Student: The target is a bacterial GIY-YIG nuclease family protein: MTEHNKTTAWWVYLLRCNDNSLYAGVTTDIQRRVTEHNNSKLGAKYTRARRPVSLAYLEAADNKSSACKREYQIRHLTKAKKEQLVSRYQAA

The starting nanobody, numbered sequentially along its chain, is: QVQLQESGGGLVQAGGSLRLSCTTSGFTSDIVRISWFRQAPGEEREFVGAIIWLLGRTYYADSVKGRFTISRDNAKNTFYLQMNSLKTEDTAVYYCAASSNPFFGPIPESKGAYWGQGTQVTVSS

In silico complex, binder last:
């Protein structure tokens, strides 16, 4: 018996931009959103100006509210702290 | 429906190479990770390696590091395990698994992971 929950996943992410900056966002579909950031006008102004961008950090959240709160926390970190978050995630 | 099917197993001499395929379909947007595991008779399932393809990152168990490589077909829904310098100790049924776990490390998959049926690899001396 396959156990299947409705899987509206919420993701909090950081993108590495071509100028080495980090962009924070939330989404329900990380593959689509990364593609939009790189390839379409649906990407953010910040990332469209700094293509190509790549996924550097990914974190699951339980719902939209917690995802947005977490994104806010991450966005307000210093550059050094964002880099620590990325390096610890990628070193795991 | 999320489905995975391994293929490419077989008999190979020690020192040889073999490439396994994991053909996938029905991935939902929450699936971000493909892992390879193996299980020899009478032993527990052992982590081999994983890929989080959107990060472009792979991770391998120490026992296979430098010999095995995980990759993804950019145009298709297939993940590969390239096995080089095979040893008799690599003999096992190899499984691929898909999950929503974004953790990048050698831990066992969650209970919510989707598994293939496995493919046998036999390395003769």
């Amino acid at each position: 018996m396959t156990e299947h929950n409705k899987t509206t996943a919420w993701w909090v992410y950081l993108l590495r931009c071509n100028d080495n900056s980090l962009y924070a966002g939330v989404t329900t579909d990380i593959q689509r959103r990364v593609t939009e950031h790189n390839n379409s006008k649906l990407g953010a102004k910040y990332t469209r100006a700094r293509r190509p961008v790549s996924l550097a950090y990914l974190e699951a959240a339980d719902n939209k509210s917690s995802a947005c709160k977490r994104e806010y926390q991450i966005r307000h970190l210093t550059k050094a702290k964002k880099e620590q978050l990325v390096s610890r995630y990628q070193a795991a | 429906q999320v489905q995975l099917q391994e293929s490419g197993g077989g008999l190979v001499q020690a020192g040889g190479s073999l490439r396994l395929s994991c053909t996938t379909s029905g991935f939902t947007s929450d699936i971000v990770r493909i892992s390879w595991f193996r299980q020899a008779p009478g032993e527990e399932r052992e982590f081999v390696g994983a890929i989080i393809w959107l990060l472009g990152r792979t991770y391998y168990a120490d026992s296979v590091k430098g010999r095995f490589t995980i990759s993804r077909d950019n145009a298709k829904n297939t993940f590969y395990l390239q096995m080089n310098s095979l040893k008799t100790e690599d003999t096992a049924v190899y499984y691929c698994a898909a999950s929503s776990n974004p953790f990048f490390g050698p831990i066992p998959e969650s209970k919510g992971a989707y598994w293939g049926q496995g493919t046998q690899v036999t390395v003769s001396s």

Tutor: All the structures and binding effects we discuss are computed predictions, not measurements.

Student: What happens to binding if we go with F103R in the binder?

Tutor: It is predicted to improve, so this variant becomes the template. In CDR3, F103 rests against target A92, whereas the arginine finds no steady partner here. Losing a contact does not explain the gain, though a charged side chain may suit a partly exposed spot better than an oily ring.

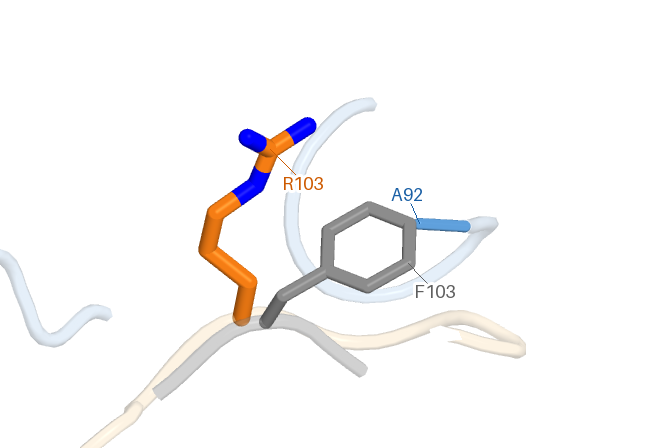
F103R near target A92, with the old side chain in gray, the new one in orange and the target in blue. Here and below, any dashes link polar atoms that lie close in one sampled model; the text follows the consensus of the predictions, so the two can differ.

Student: How does the S100L variant compare with the template in affinity?

Tutor: It is predicted to fall far short. S100 in CDR3 only grazes target W11, and with leucine the binder cannot be placed reliably. The serine may occupy a space too tight for a larger group.

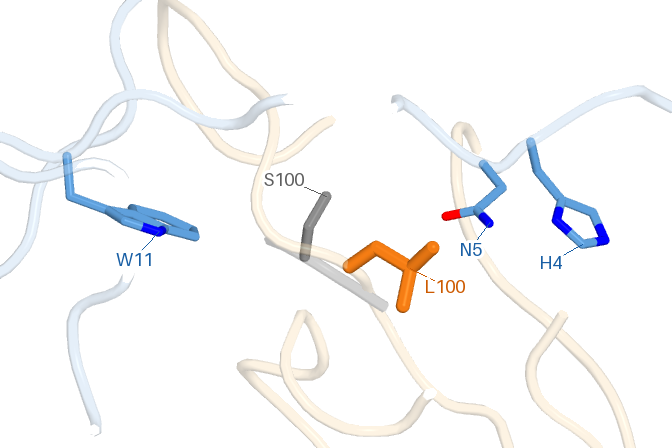
S100L laid onto the earlier design's pose, with target H4, N5 and W11.

Student: Does G105L make this a better binder?

Tutor: No, a much worse one, by prediction. G105 in CDR3 brushes target A92, and the leucine variant has no dependable pose. Glycine allows backbone shapes that other residues resist, which this loop may need.

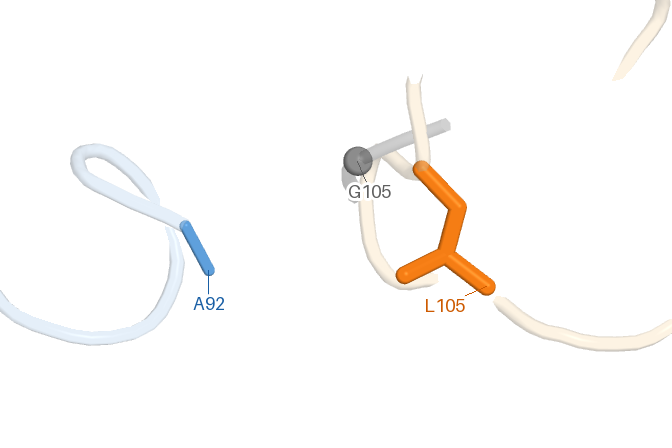
G105L beside target A92.

Student: What is your verdict on L55T: a help, a hindrance, or neither?

Tutor: A large predicted hindrance. Binder L55, in CDR2, nestles against the target's L55, A56 and Y89, while threonine leaves the docking uncertain. Being shorter and polar, it probably covers that hydrophobic patch poorly.

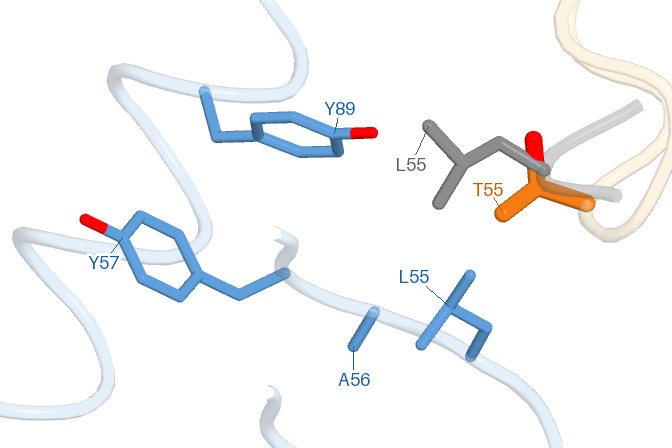
Binder substitution L55T with target L55, A56, Y57 and Y89.

Student: Is binding preserved, improved, or reduced following S100W?

Tutor: Sharply reduced, in the model. Serine's light touch on target W11 gives way to a complex with no trustworthy arrangement. As with leucine, too much bulk is a plausible cause.

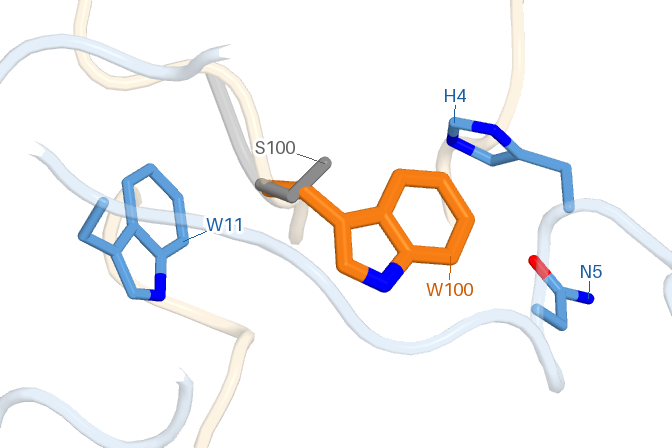
S100W with target H4, N5 and W11.

Student: Does G112R render the binder less effective?

Tutor: No, it is predicted to be about equally effective, and the template keeps glycine. G112 in CDR3 has no lasting contact, while R112 lies against target H4 and hydrogen-bonds to it through the binder's backbone. H4 is near the target's N-terminus, which may be too mobile for these contacts to add much.

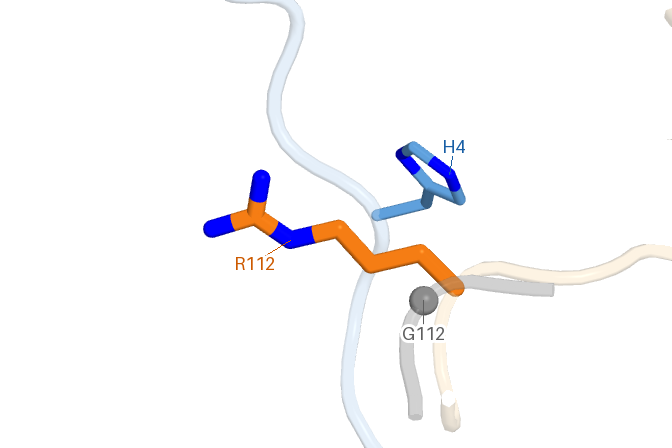
G112R beside target H4.

Student: What happens if we go with L54W+F104Q?

Tutor: Predicted binding gets far weaker. In the template, L54 in CDR2 sits against target I30 and Q31, and F104 in CDR3 against target A92. The variant has no convincing pose. Tryptophan may crowd the target helix, or glutamine may sacrifice hydrophobic contact, but this pair cannot separate the two.

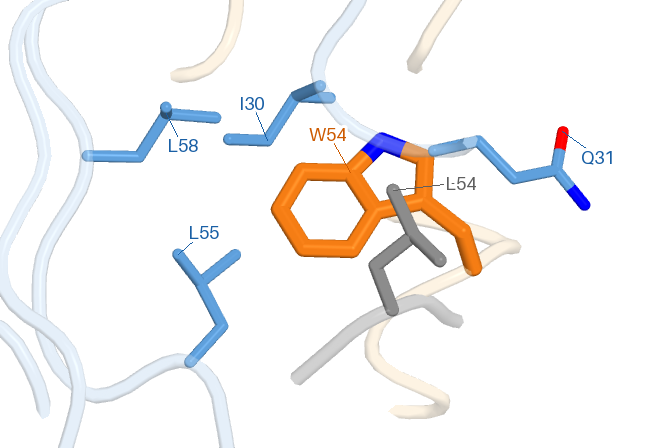
L54W with target I30, Q31, L55 and L58.

Student: How does I52L compare with the template?

Tutor: It outperforms it in predicted affinity, and L52 joins R103 in the template. Both isoleucine and leucine at this CDR2 position only skim target Y89, so the contacts do not explain the gain. Moving the side chain's branch point might help the loop settle.

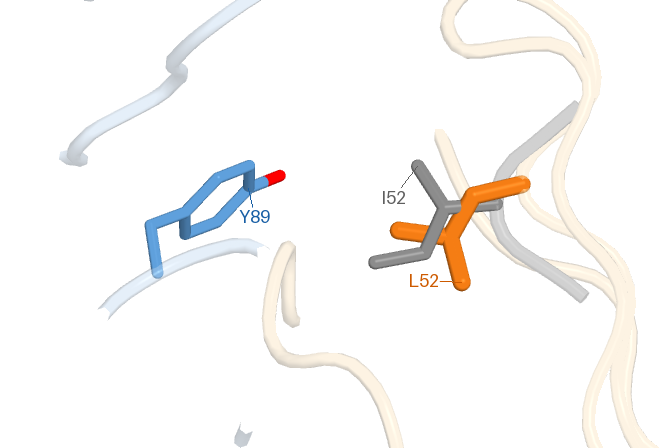
I52L beside target Y89.

Student: Does V32F make for a better binder?

Tutor: No, the prediction is a far worse one. V32 in CDR1 leans on target W11. Phenylalanine also reaches target I30 and L58, and the binder shifts. Binder S29 trades its packing against target D29 for a hydrogen bond, and the backbones of binder S29 and I31 bond to target Q31. Despite these additions, the ring probably pushes the binder out of a better fit.

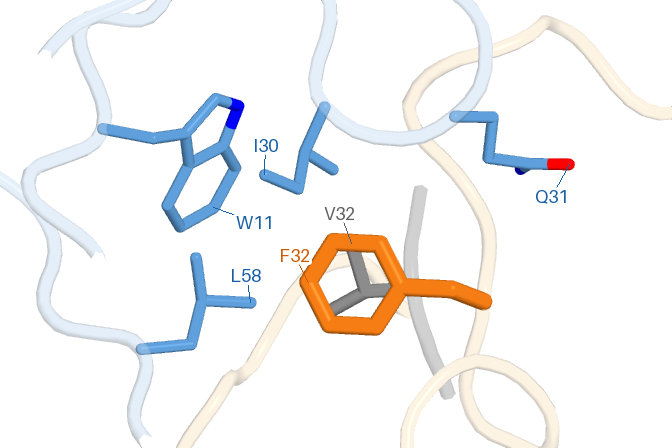
V32F with target W11, I30, Q31 and L58.

Student: Is D30R+G112Y a help, a hindrance, or neither?

Tutor: A large predicted help, and both substitutions enter the template. In CDR1, R30 keeps the contact D30 has with target T7 and adds hydrogen bonds to the backbone of target K6 and T7. Y112 loses glycine's faint contact with target H4. The pose also shifts, bringing binder P102 against target E59. Arginine is long and can donate hydrogen bonds to backbone carbonyls, as aspartate cannot, but neither substitution is tested alone, so the credit belongs to the pair.

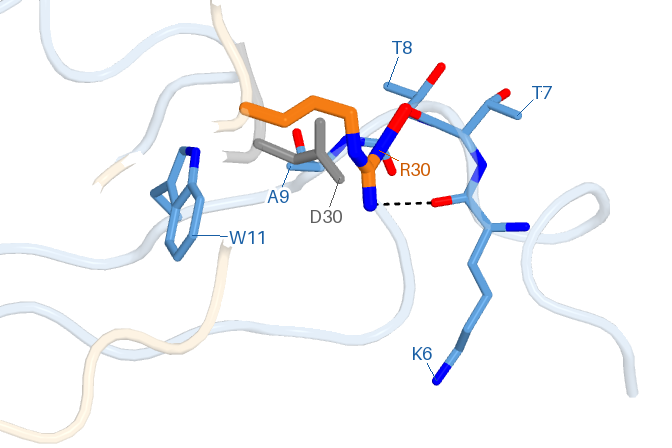
D30R with target K6, T7, T8, A9 and W11.

Student: Is binding preserved, improved, or reduced following L54P+G105L?

Tutor: Greatly reduced, by prediction. P54 keeps leucine's contact with target I30 but loses Q31. Where glycine only brushes target A92, L105 presses on A91 and A92 and forms a backbone-to-backbone hydrogen bond with the latter. Meanwhile, binder V32 loses target L58. Both substitutions restrict the backbone and may distort their loops, and G105L is already unfavorable alone.

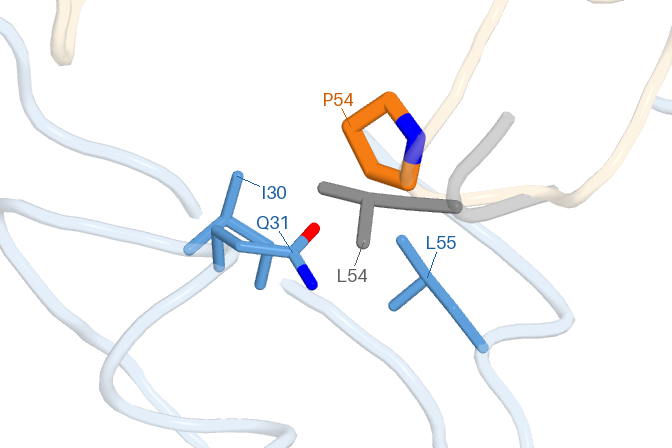
L54P with target I30, Q31 and L55.

Student: Does L54Y+G105Y render the binder less effective?

Tutor: Yes, it is expected to be far less effective. Binder L54 meets target I30 and Q31, and G105 lies lightly by target A92, but with the tyrosines no reliable complex emerges. Either ring could be hard to accommodate.

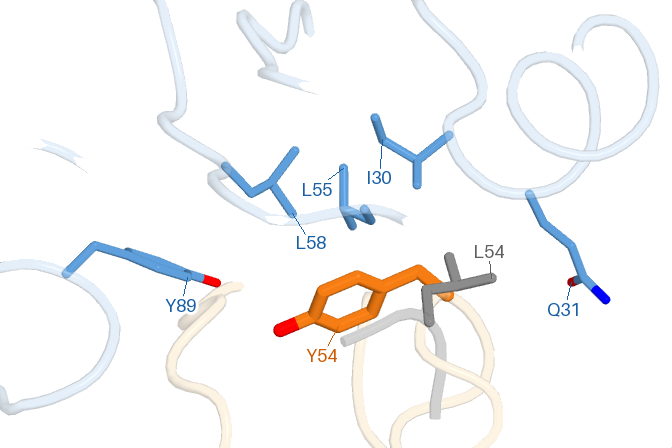
L54Y with target I30, Q31, L55, L58 and Y89.

Student: What happens to binding with R30S+W53Y?

Tutor: It is predicted to weaken. S30 loses arginine's hydrogen bonds to the backbone of target K6 and T7 and only grazes target W11. In CDR2, Y53 retains the hydrogen bond that W53 makes to target Q31. That points toward the loss of arginine's reach, although the smaller ring could contribute.

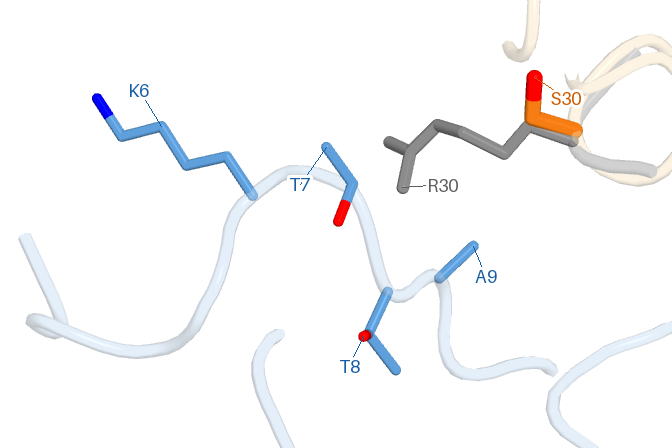
R30S with target K6, T7, T8 and A9.

Student: How does S100I compare with the template?

Tutor: Its computed affinity falls far short. Isoleucine touches target W11 as faintly as serine does, and binder V32 loses its contact with target L58. The added bulk seems to disturb neighboring packing for no return.

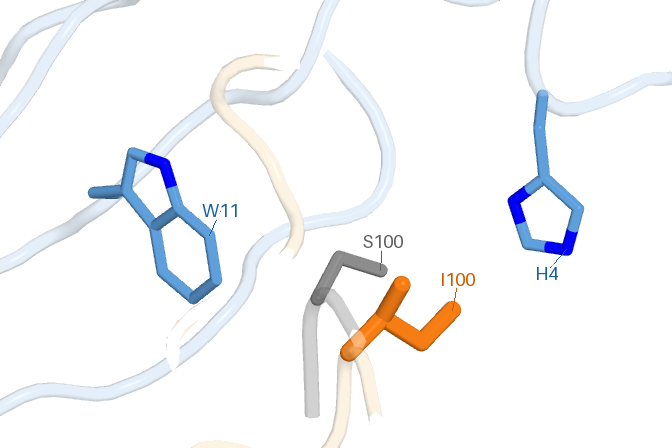
S100I with target H4 and W11.

Student: Does V32F+S100F make this a better binder?

Tutor: No, a much worse one in the prediction. Binder V32 fits against target W11 and L58, with S100 at the fringe of the same tryptophan. With both enlarged, the binder has no clear placement, in keeping with the apparent crowding when either position grows alone.

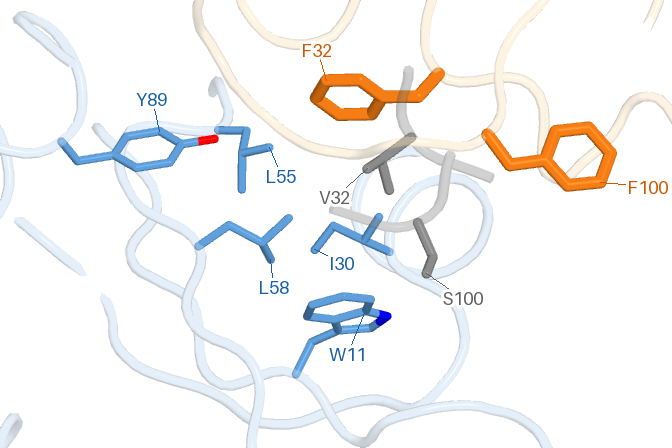
V32F+S100F with target W11, I30, L55, L58 and Y89.

Student: What is your verdict on F104Q by itself?

Tutor: A large predicted hindrance. In this template, F104 lies against target Y89 and Q90, while glutamine keeps only Y89. A broad, nonpolar ring probably covers that helix better than a flexible amide. This substitution could therefore account for the L54W+F104Q result, leaving the effect of L54W unknown.

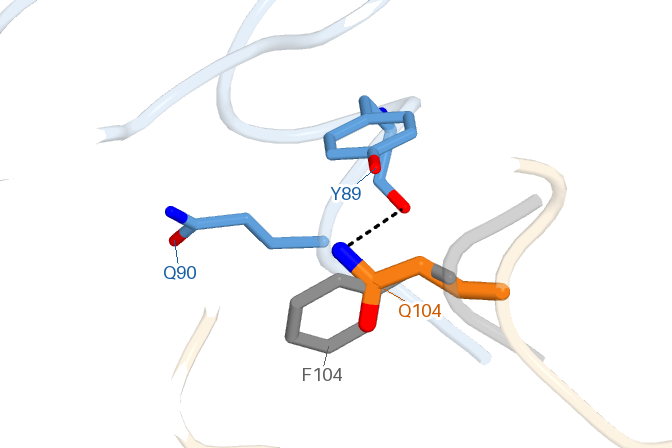
F104Q with target Y89 and Q90.

Student: Is binding preserved, improved, or reduced following W53S?

Tutor: Reduced, in the model. W53 hydrogen-bonds to target Q31, whereas serine makes no stable contact, and binder P102 comes away from target E59. Serine can form hydrogen bonds too, but is probably too short to span this gap as tryptophan and tyrosine do.

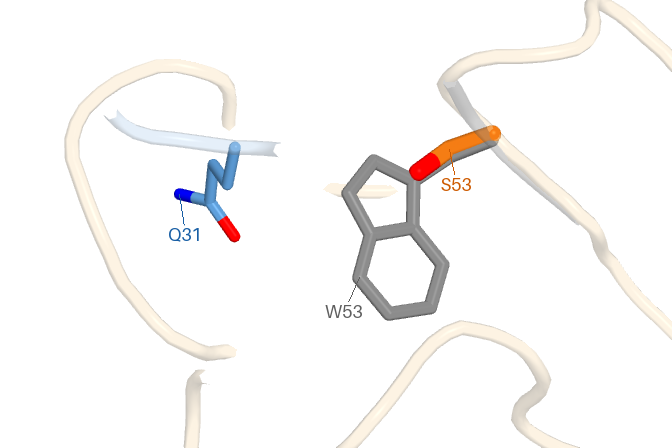
W53S beside target Q31.

Student: Does P102Q render the binder less effective?

Tutor: Yes, far less, by prediction. P102 in CDR3 is tucked against target W11, L58, E59 and A60, and its backbone hydrogen-bonds to target Y89. Glutamine yields no credible pose. Proline's compact ring likely both fits the strand surface and holds the loop in shape.

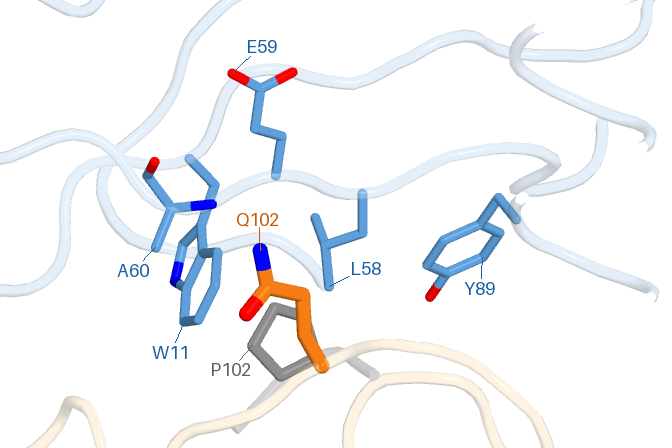
P102Q with target W11, L58, E59, A60 and Y89.

Student: Which design comes out best overall?

Tutor: The one carrying D30R+I52L+F103R+G112Y. It is predicted to bind far better than the start, and its interface is modelled with confidence.

Its sequence is: QVQLQESGGGLVQAGGSLRLSCTTSGFTSRIVRISWFRQAPGEEREFVGAILWLLGRTYYADSVKGRFTISRDNAKNTFYLQMNSLKTEDTAVYYCAASSNPRFGPIPESKYAYWGQGTQVTVSS

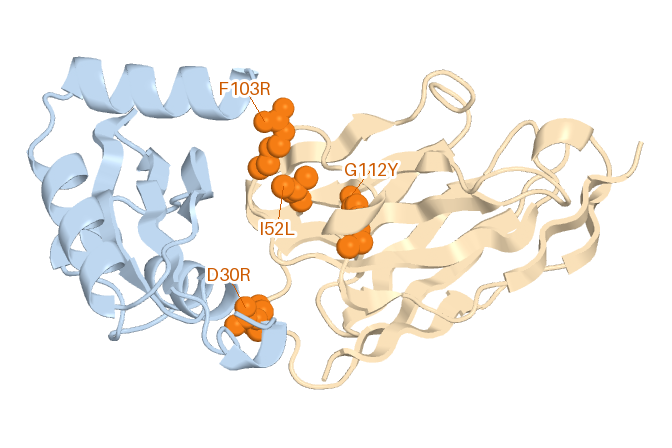
The whole final complex, with the target in pale blue, the binder in pale orange and the side chains that differ from the start as orange spheres.

Student: What does this target want from a binder?

Tutor: The predictions favor compact hydrophobic side chains against the target's strands: binder V32 and P102 on target W11 and L58, and binder L55 on target L55 and A56 and nearby Y89. On the helices, they favor an aromatic ring at binder 104 against target Y89 and Q90, and a long hydrogen-bonding residue such as W53 reaching target Q31. Binder L54 covers target I30 and Q31, though its replacements appear only in pairs.

At the edge, they favor R30, which bonds to the backbone of target K6 and T7, together with Y112. They also prefer L52 and R103, for reasons the contacts leave unclear, even though R103 does rest on target A92 in the final complex.

They argue against bulk at binder 32 and 100, large residues in place of G105, and polar replacements at 55, 102 and 104. Extra contacts alone do not ensure better predicted binding, particularly when existing packing is disturbed.